# Fitting a minibinder to a PIN-like protein

An isoleucine sits in a loop of the target, a greasy side chain followed by a run of polar ones. It marks a binding site built mostly of loops on a DUF5615 family PIN-like protein from Rubrivirga.

Target: MRLLADENVSLLSILLLRDRGLDVVSVLETHPGLDDPDVIRLARRLGRALITFDSDIGERIFKDGDPPPPSVIYLRFIQSDAEETARVVLQLLALDGVRVGESYVTYRNGRVRHQPLPPSTAPE

Starting minibinder: QMSKKEERKAILKAIKGAAKYALKLVKRIIAIIEILDEVESSDDSESSEERKKRLKRGIKFKIQMFIDTVAALRALLKAYLRAQ

The binder's helix 1 meets target E7, N8, G33 and that isoleucine, I78, while helix 2 meets target S10 and the loop from I78 to D81. All structures and binding outcomes here are computed, and none has been checked by experiment. Each mutant is built from the current lead, the best design so far, and compared with it.

## 1. R57V

Q: What does R57V, in helix 2, do to the starting design?

A: Predicted affinity is lower. Binder R57 only grazes target S80, yet with valine the complex cannot be modelled reliably. So faint a contact does not explain the loss, and the starting design remains the current lead.

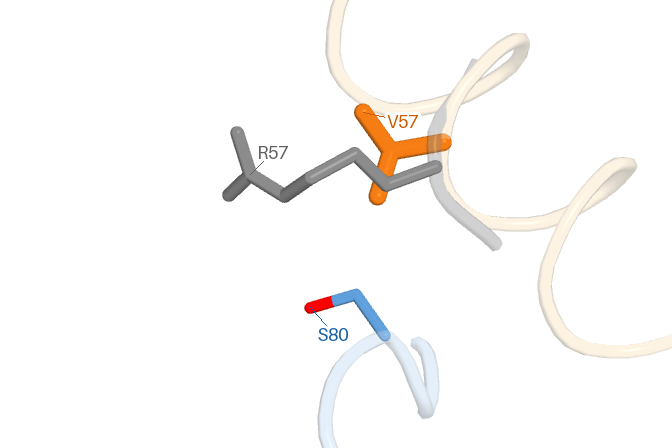
R57V near target S80, with the old side chain in gray, the new one in orange and target residues in blue. Each close-up shows one of several predicted models, with close polar atoms joined by dashes; the description keeps to bonds found in a majority of the models.

## 2. R28E+R51E+R54F

Q: How does R28E+R51E+R54F, spanning both helices, fare?

A: It is predicted to weaken binding. Binder R28 hydrogen-bonds to target N8, and binder R54 bonds to target I78's backbone and forms a salt bridge with E84. Binder R51 has no lasting partner. Without these arginines no dependable pose emerges, but the replacements cannot be judged separately.

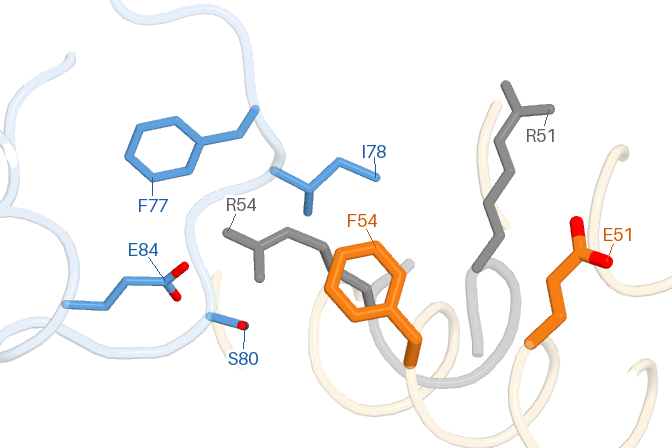
R54F and R51E with target F77, I78, S80 and E84.

## 3. G17N+K20N+Y21N

Q: What follows from G17N+K20N+Y21N in helix 1?

A: This mutant is expected to reduce affinity, and its placement is uncertain. Binder G17 skims target P32 and G33, while binder K20 and Y21 hydrogen-bond to the backbones of target G33 and E7. The tyrosine also rests against target L28. Asparagine favors helices poorly and may lack the reach of those longer side chains.

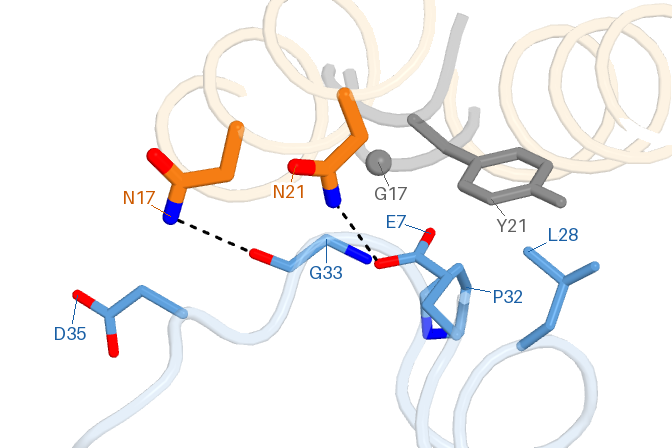
Y21N and G17N with target E7, L28, P32, G33 and D35.

## 4. A14K+Y21F+A72I

Q: What about A14K+Y21F in helix 1, joined by A72I in helix 2?

A: Predicted affinity is higher, and this mutant becomes the current lead. Neither alanine holds a steady contact, whereas binder K14 lies against target P32 and binder I72 against target L11 and L28. Binder F21 gives up the tyrosine's hydrogen bond but touches target N8 as well as E7 and L28.

Elsewhere, binder A18 meets target P32 and binder M65 meets target N8. Binder K24 loses its salt bridge to target D35, and binder R54 its bond to target I78. Broader nonpolar packing plausibly outweighs those losses, though no single replacement can take the credit.

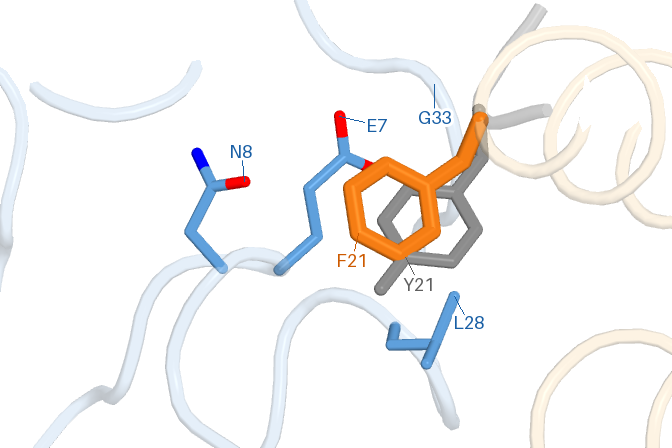
Y21F with target E7, N8, L28 and G33.

## 5. K14M+G17F+F21E

Q: How does helix 1 take K14M+G17F+F21E?

A: Predicted affinity is much lower, with no trustworthy pose. The replacements alter the binder's contact with target P32, put a ring where glycine brushes P32 and G33, and bring an acid toward target E7. Crowding and charge repulsion are both possible causes.

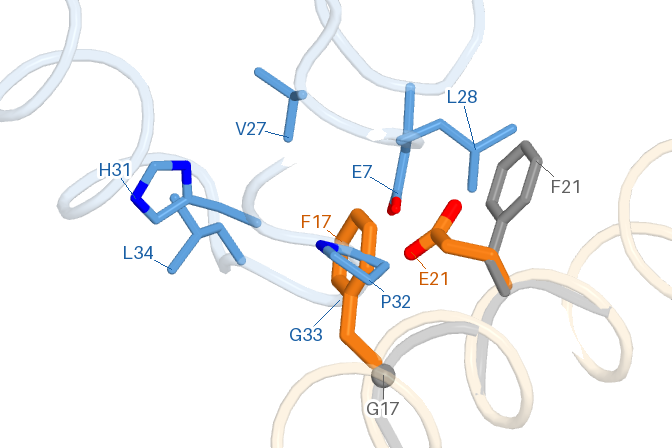
F21E and G17F, laid onto the earlier design's pose, with target E7, L28, P32 and G33.

## 6. G17H

Q: What does G17H do by itself in helix 1?

A: It is expected to reduce affinity sharply, and the binder finds no clear placement. Glycine only just touches target P32 and G33. Its lack of a side chain probably lets the helix approach this loop more closely than histidine allows.

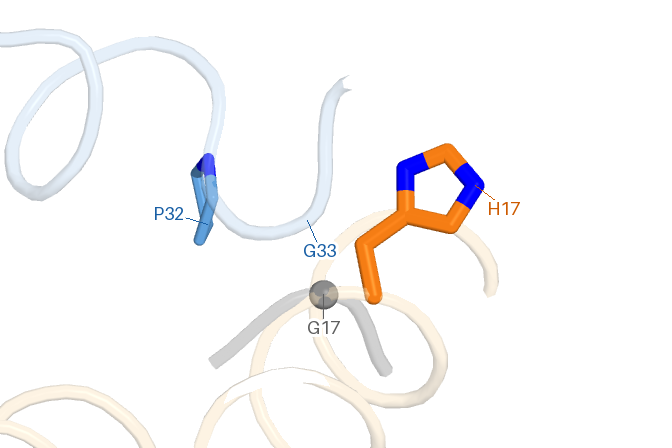
G17H beside target P32 and G33.

## 7. R54F

Q: And R54F alone, in helix 2?

A: Predicted binding strengthens, giving a new current lead. Binder R54 no longer has a steady partner by this point, while phenylalanine settles against target I78, a natural nonpolar match. R54F also appears in mutant 2, but with other replacements and while the arginine still makes bonds.

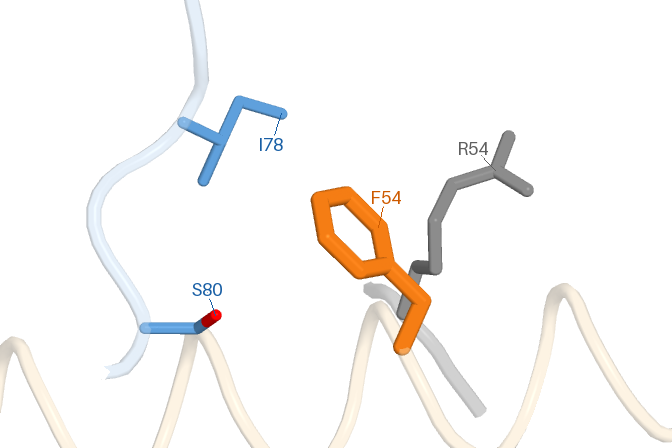
R54F beside target I78 and S80.

## 8. K53E+K78I+A83I

Q: What comes of K53E+K78I+A83I along the binder's helix 2?

A: Predicted affinity is about the same. None of these positions engages the target steadily before or after, which likely explains why reversed charge and added nonpolar bulk matter little. The current lead stays.

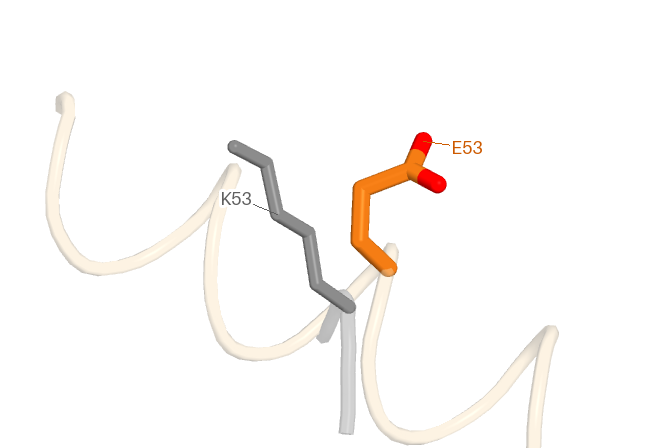
K53E, with no target residue close enough to draw.

## 9. F21T

Q: How does F21T, in helix 1, compare?

A: It leaves predicted binding essentially unchanged and is not carried forward. Threonine still contacts target E7 and L28. It loses the ring's contact with N8 but hydrogen-bonds to E7 and the backbone of G33, as binder K20 now also does to G33. Polar bonds appear to make up for the smaller surface.

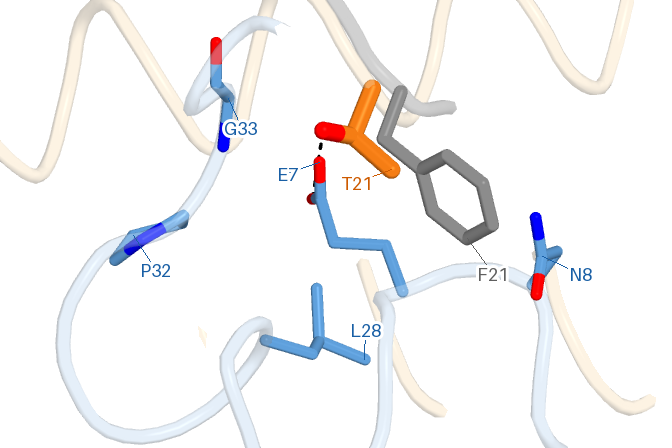
F21T with target E7, N8, L28, P32 and G33.

## 10. E7Q

Q: What is the effect of E7Q in the binder's helix 1?

A: No real change in affinity is expected, so the current lead stands. Neither glutamate nor glutamine here makes a lasting target contact, and the charge seems unimportant to the interface.

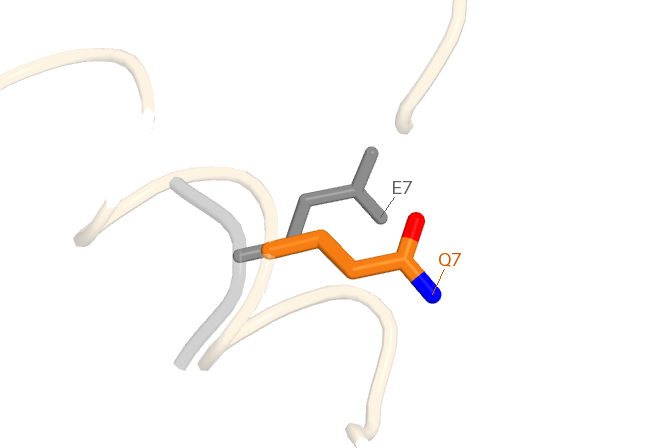
Binder E7Q, with no target residue close enough to draw.

## 11. G17Q+F21K+G58F

Q: What happens with G17Q+F21K in helix 1 plus G58F in helix 2?

A: The set is predicted to weaken binding greatly and yields no reliable pose. Lysine displaces the ring lying on target E7, N8 and L28, and a bulky ring replaces binder G58, which has no steady contact. Glutamine may crowd target P32 and G33, but the causes are entangled.

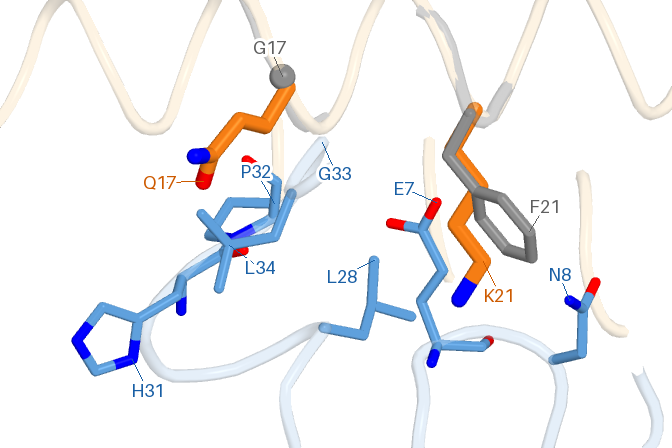
F21K and G17Q, laid onto the earlier design's pose, with target E7, N8, L28, P32 and G33.

## 12. G58V

Q: What does G58V do in helix 2?

A: It is expected to enhance affinity, and the mutant takes over as the current lead. Where glycine offers no steady contact, valine presses against target I78, one helical turn from binder F54. The compact, branched side chain probably fills spare room around that isoleucine.

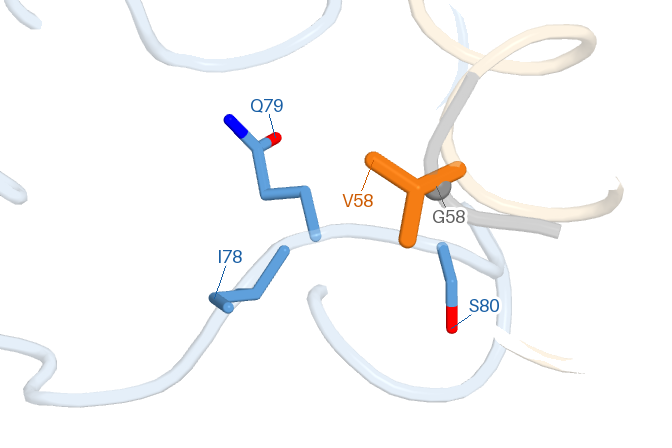
G58V with target I78, Q79 and S80.

## 13. G17V+F54Y+F61L

Q: How does G17V in helix 1 combine with F54Y+F61L in helix 2?

A: Predicted affinity falls steeply, and the pose is unresolved. Valine adds bulk by target P32, and tyrosine adds a hydroxyl to the ring on target I78. Leucine replaces a ring spanning target S10 and Q79 through A82. Any of these could contribute.

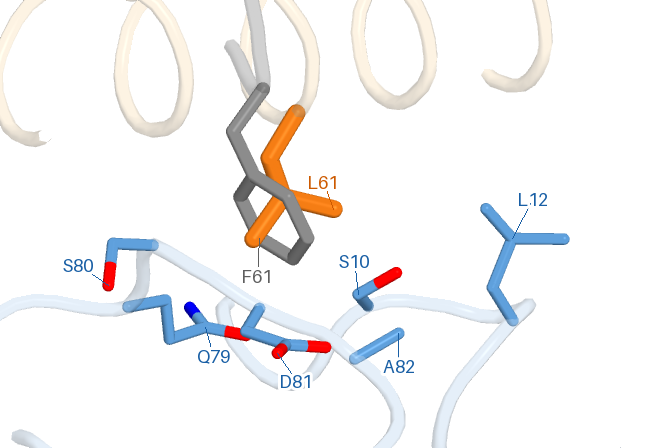
F61L with target S10, L12, Q79, S80, D81 and A82.

## 14. G17R

Q: What about G17R alone, in helix 1?

A: Predicted affinity is far lower. Arginine makes fuller contact with target P32 and G33 than glycine does, but binder R28 loses its hydrogen bond to target N8, and binder I72 leaves target L11. Making room for a side chain here seems to shift the binder, so a local contact comes at a cost elsewhere.

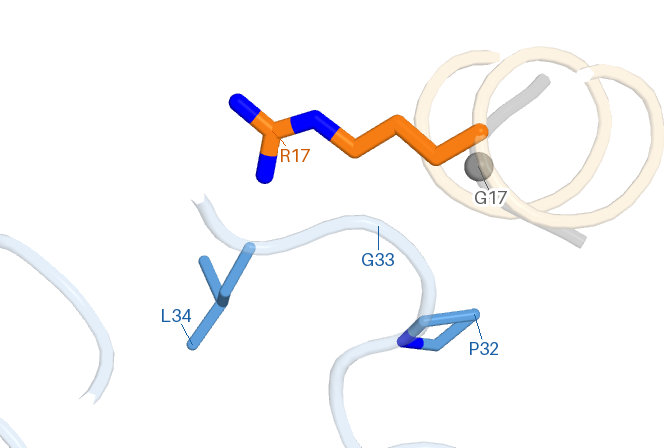
G17R beside target P32, G33 and L34.

## 15. F21N+F54W+I72L

Q: What results from F21N in helix 1 with F54W+I72L in helix 2?

A: Binding is predicted to weaken. Binder N21 keeps target E7 and L28 and bonds to G33's backbone, but loses N8. Binder W54 still lies on target I78. Binder L72 retains only target L28, whereas isoleucine also reaches L11 and E29.

Binder K20 gains a hydrogen bond to target G33 and a salt bridge to D35, while binder K14 loses a bond to target T30's backbone. The new polar links apparently do not repay what is lost.

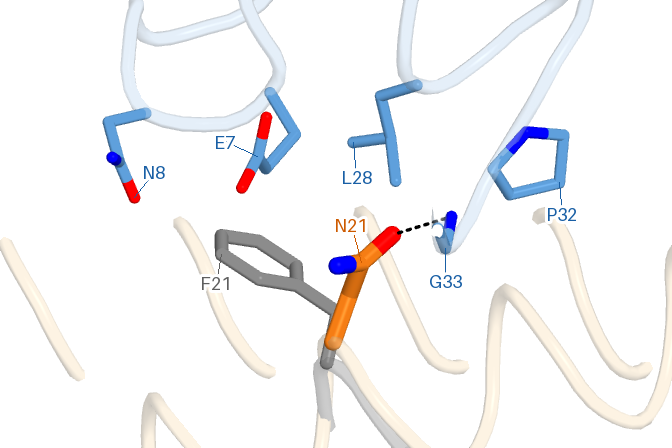
F21N with target E7, N8, L28, P32 and G33.

## 16. F21N+Q64W+M65T

Q: And F21N in helix 1 with Q64W+M65T in helix 2?

A: A large drop in affinity is expected, and no convincing pose forms. Binder F21 and M65 both lean on target N8, and both become shorter and polar. Tryptophan adds bulk where binder Q64 brushes target L12. Lost packing or crowding could be responsible.

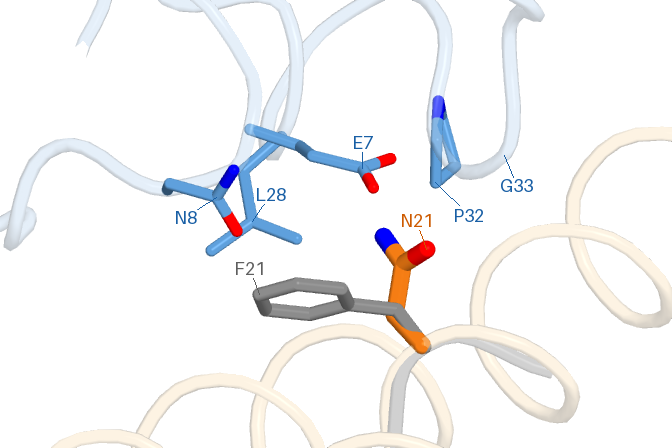
F21N beside target E7, N8, L28, P32 and G33.

## 17. F61W

Q: What does F61W do in helix 2?

A: It is predicted to weaken binding substantially. Tryptophan keeps phenylalanine's contacts with target S10 and Q79 through A82, and adds L12. The contacts alone do not explain the result, although the larger ring may fit awkwardly.

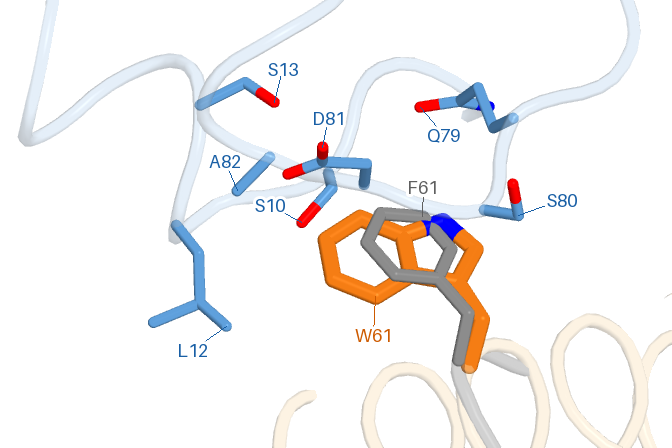
F61W with target S10, L12, S13, Q79, S80, D81 and A82.

## What the target wants

The best design is mutant 12, carrying A14K+Y21F+R54F+G58V+A72I. Its predicted affinity is far higher than the starting design's, and its interface is modelled with confidence.

Final minibinder: QMSKKEERKAILKKIKGAAKFALKLVKRIIAIIEILDEVESSDDSESSEERKKFLKRVIKFKIQMFIDTVAILRALLKAYLRAQ

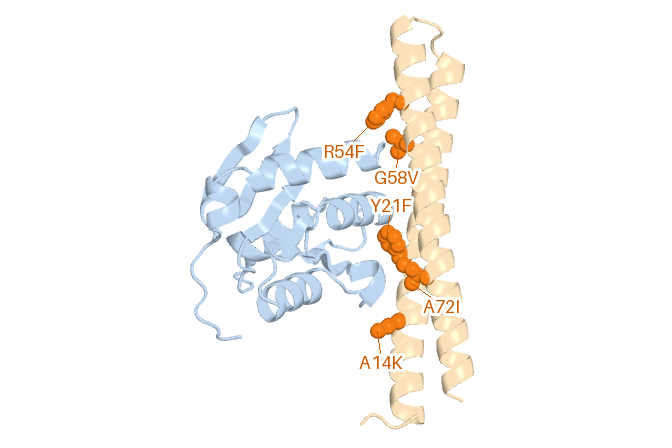
The final complex, with the target in pale blue, the binder in pale orange and side chains that differ from the start as orange spheres.

The predictions favor nonpolar cover for target I78, supplied by binder F54 and V58, each supported by a single replacement. They also favor phenylalanine at binder 61, across target S10 and Q79 through A82. Binder I72 covers target L11, L28 and E29, while binder K14 and A18 meet target P32, although their individual contributions are untested.

Binder 21 accepts either phenylalanine's packing or threonine's hydrogen bonding near target E7 and L28. Beside target N8, the best design keeps binder R28 as a hydrogen-bond donor and M65 for packing.

The predictions argue against tryptophan at binder 61, against valine at binder 57 in the starting design, and above all against added bulk at binder 17. Every mutant that replaces this glycine has lower predicted affinity, which suggests that the target's P32–G33 loop needs the room.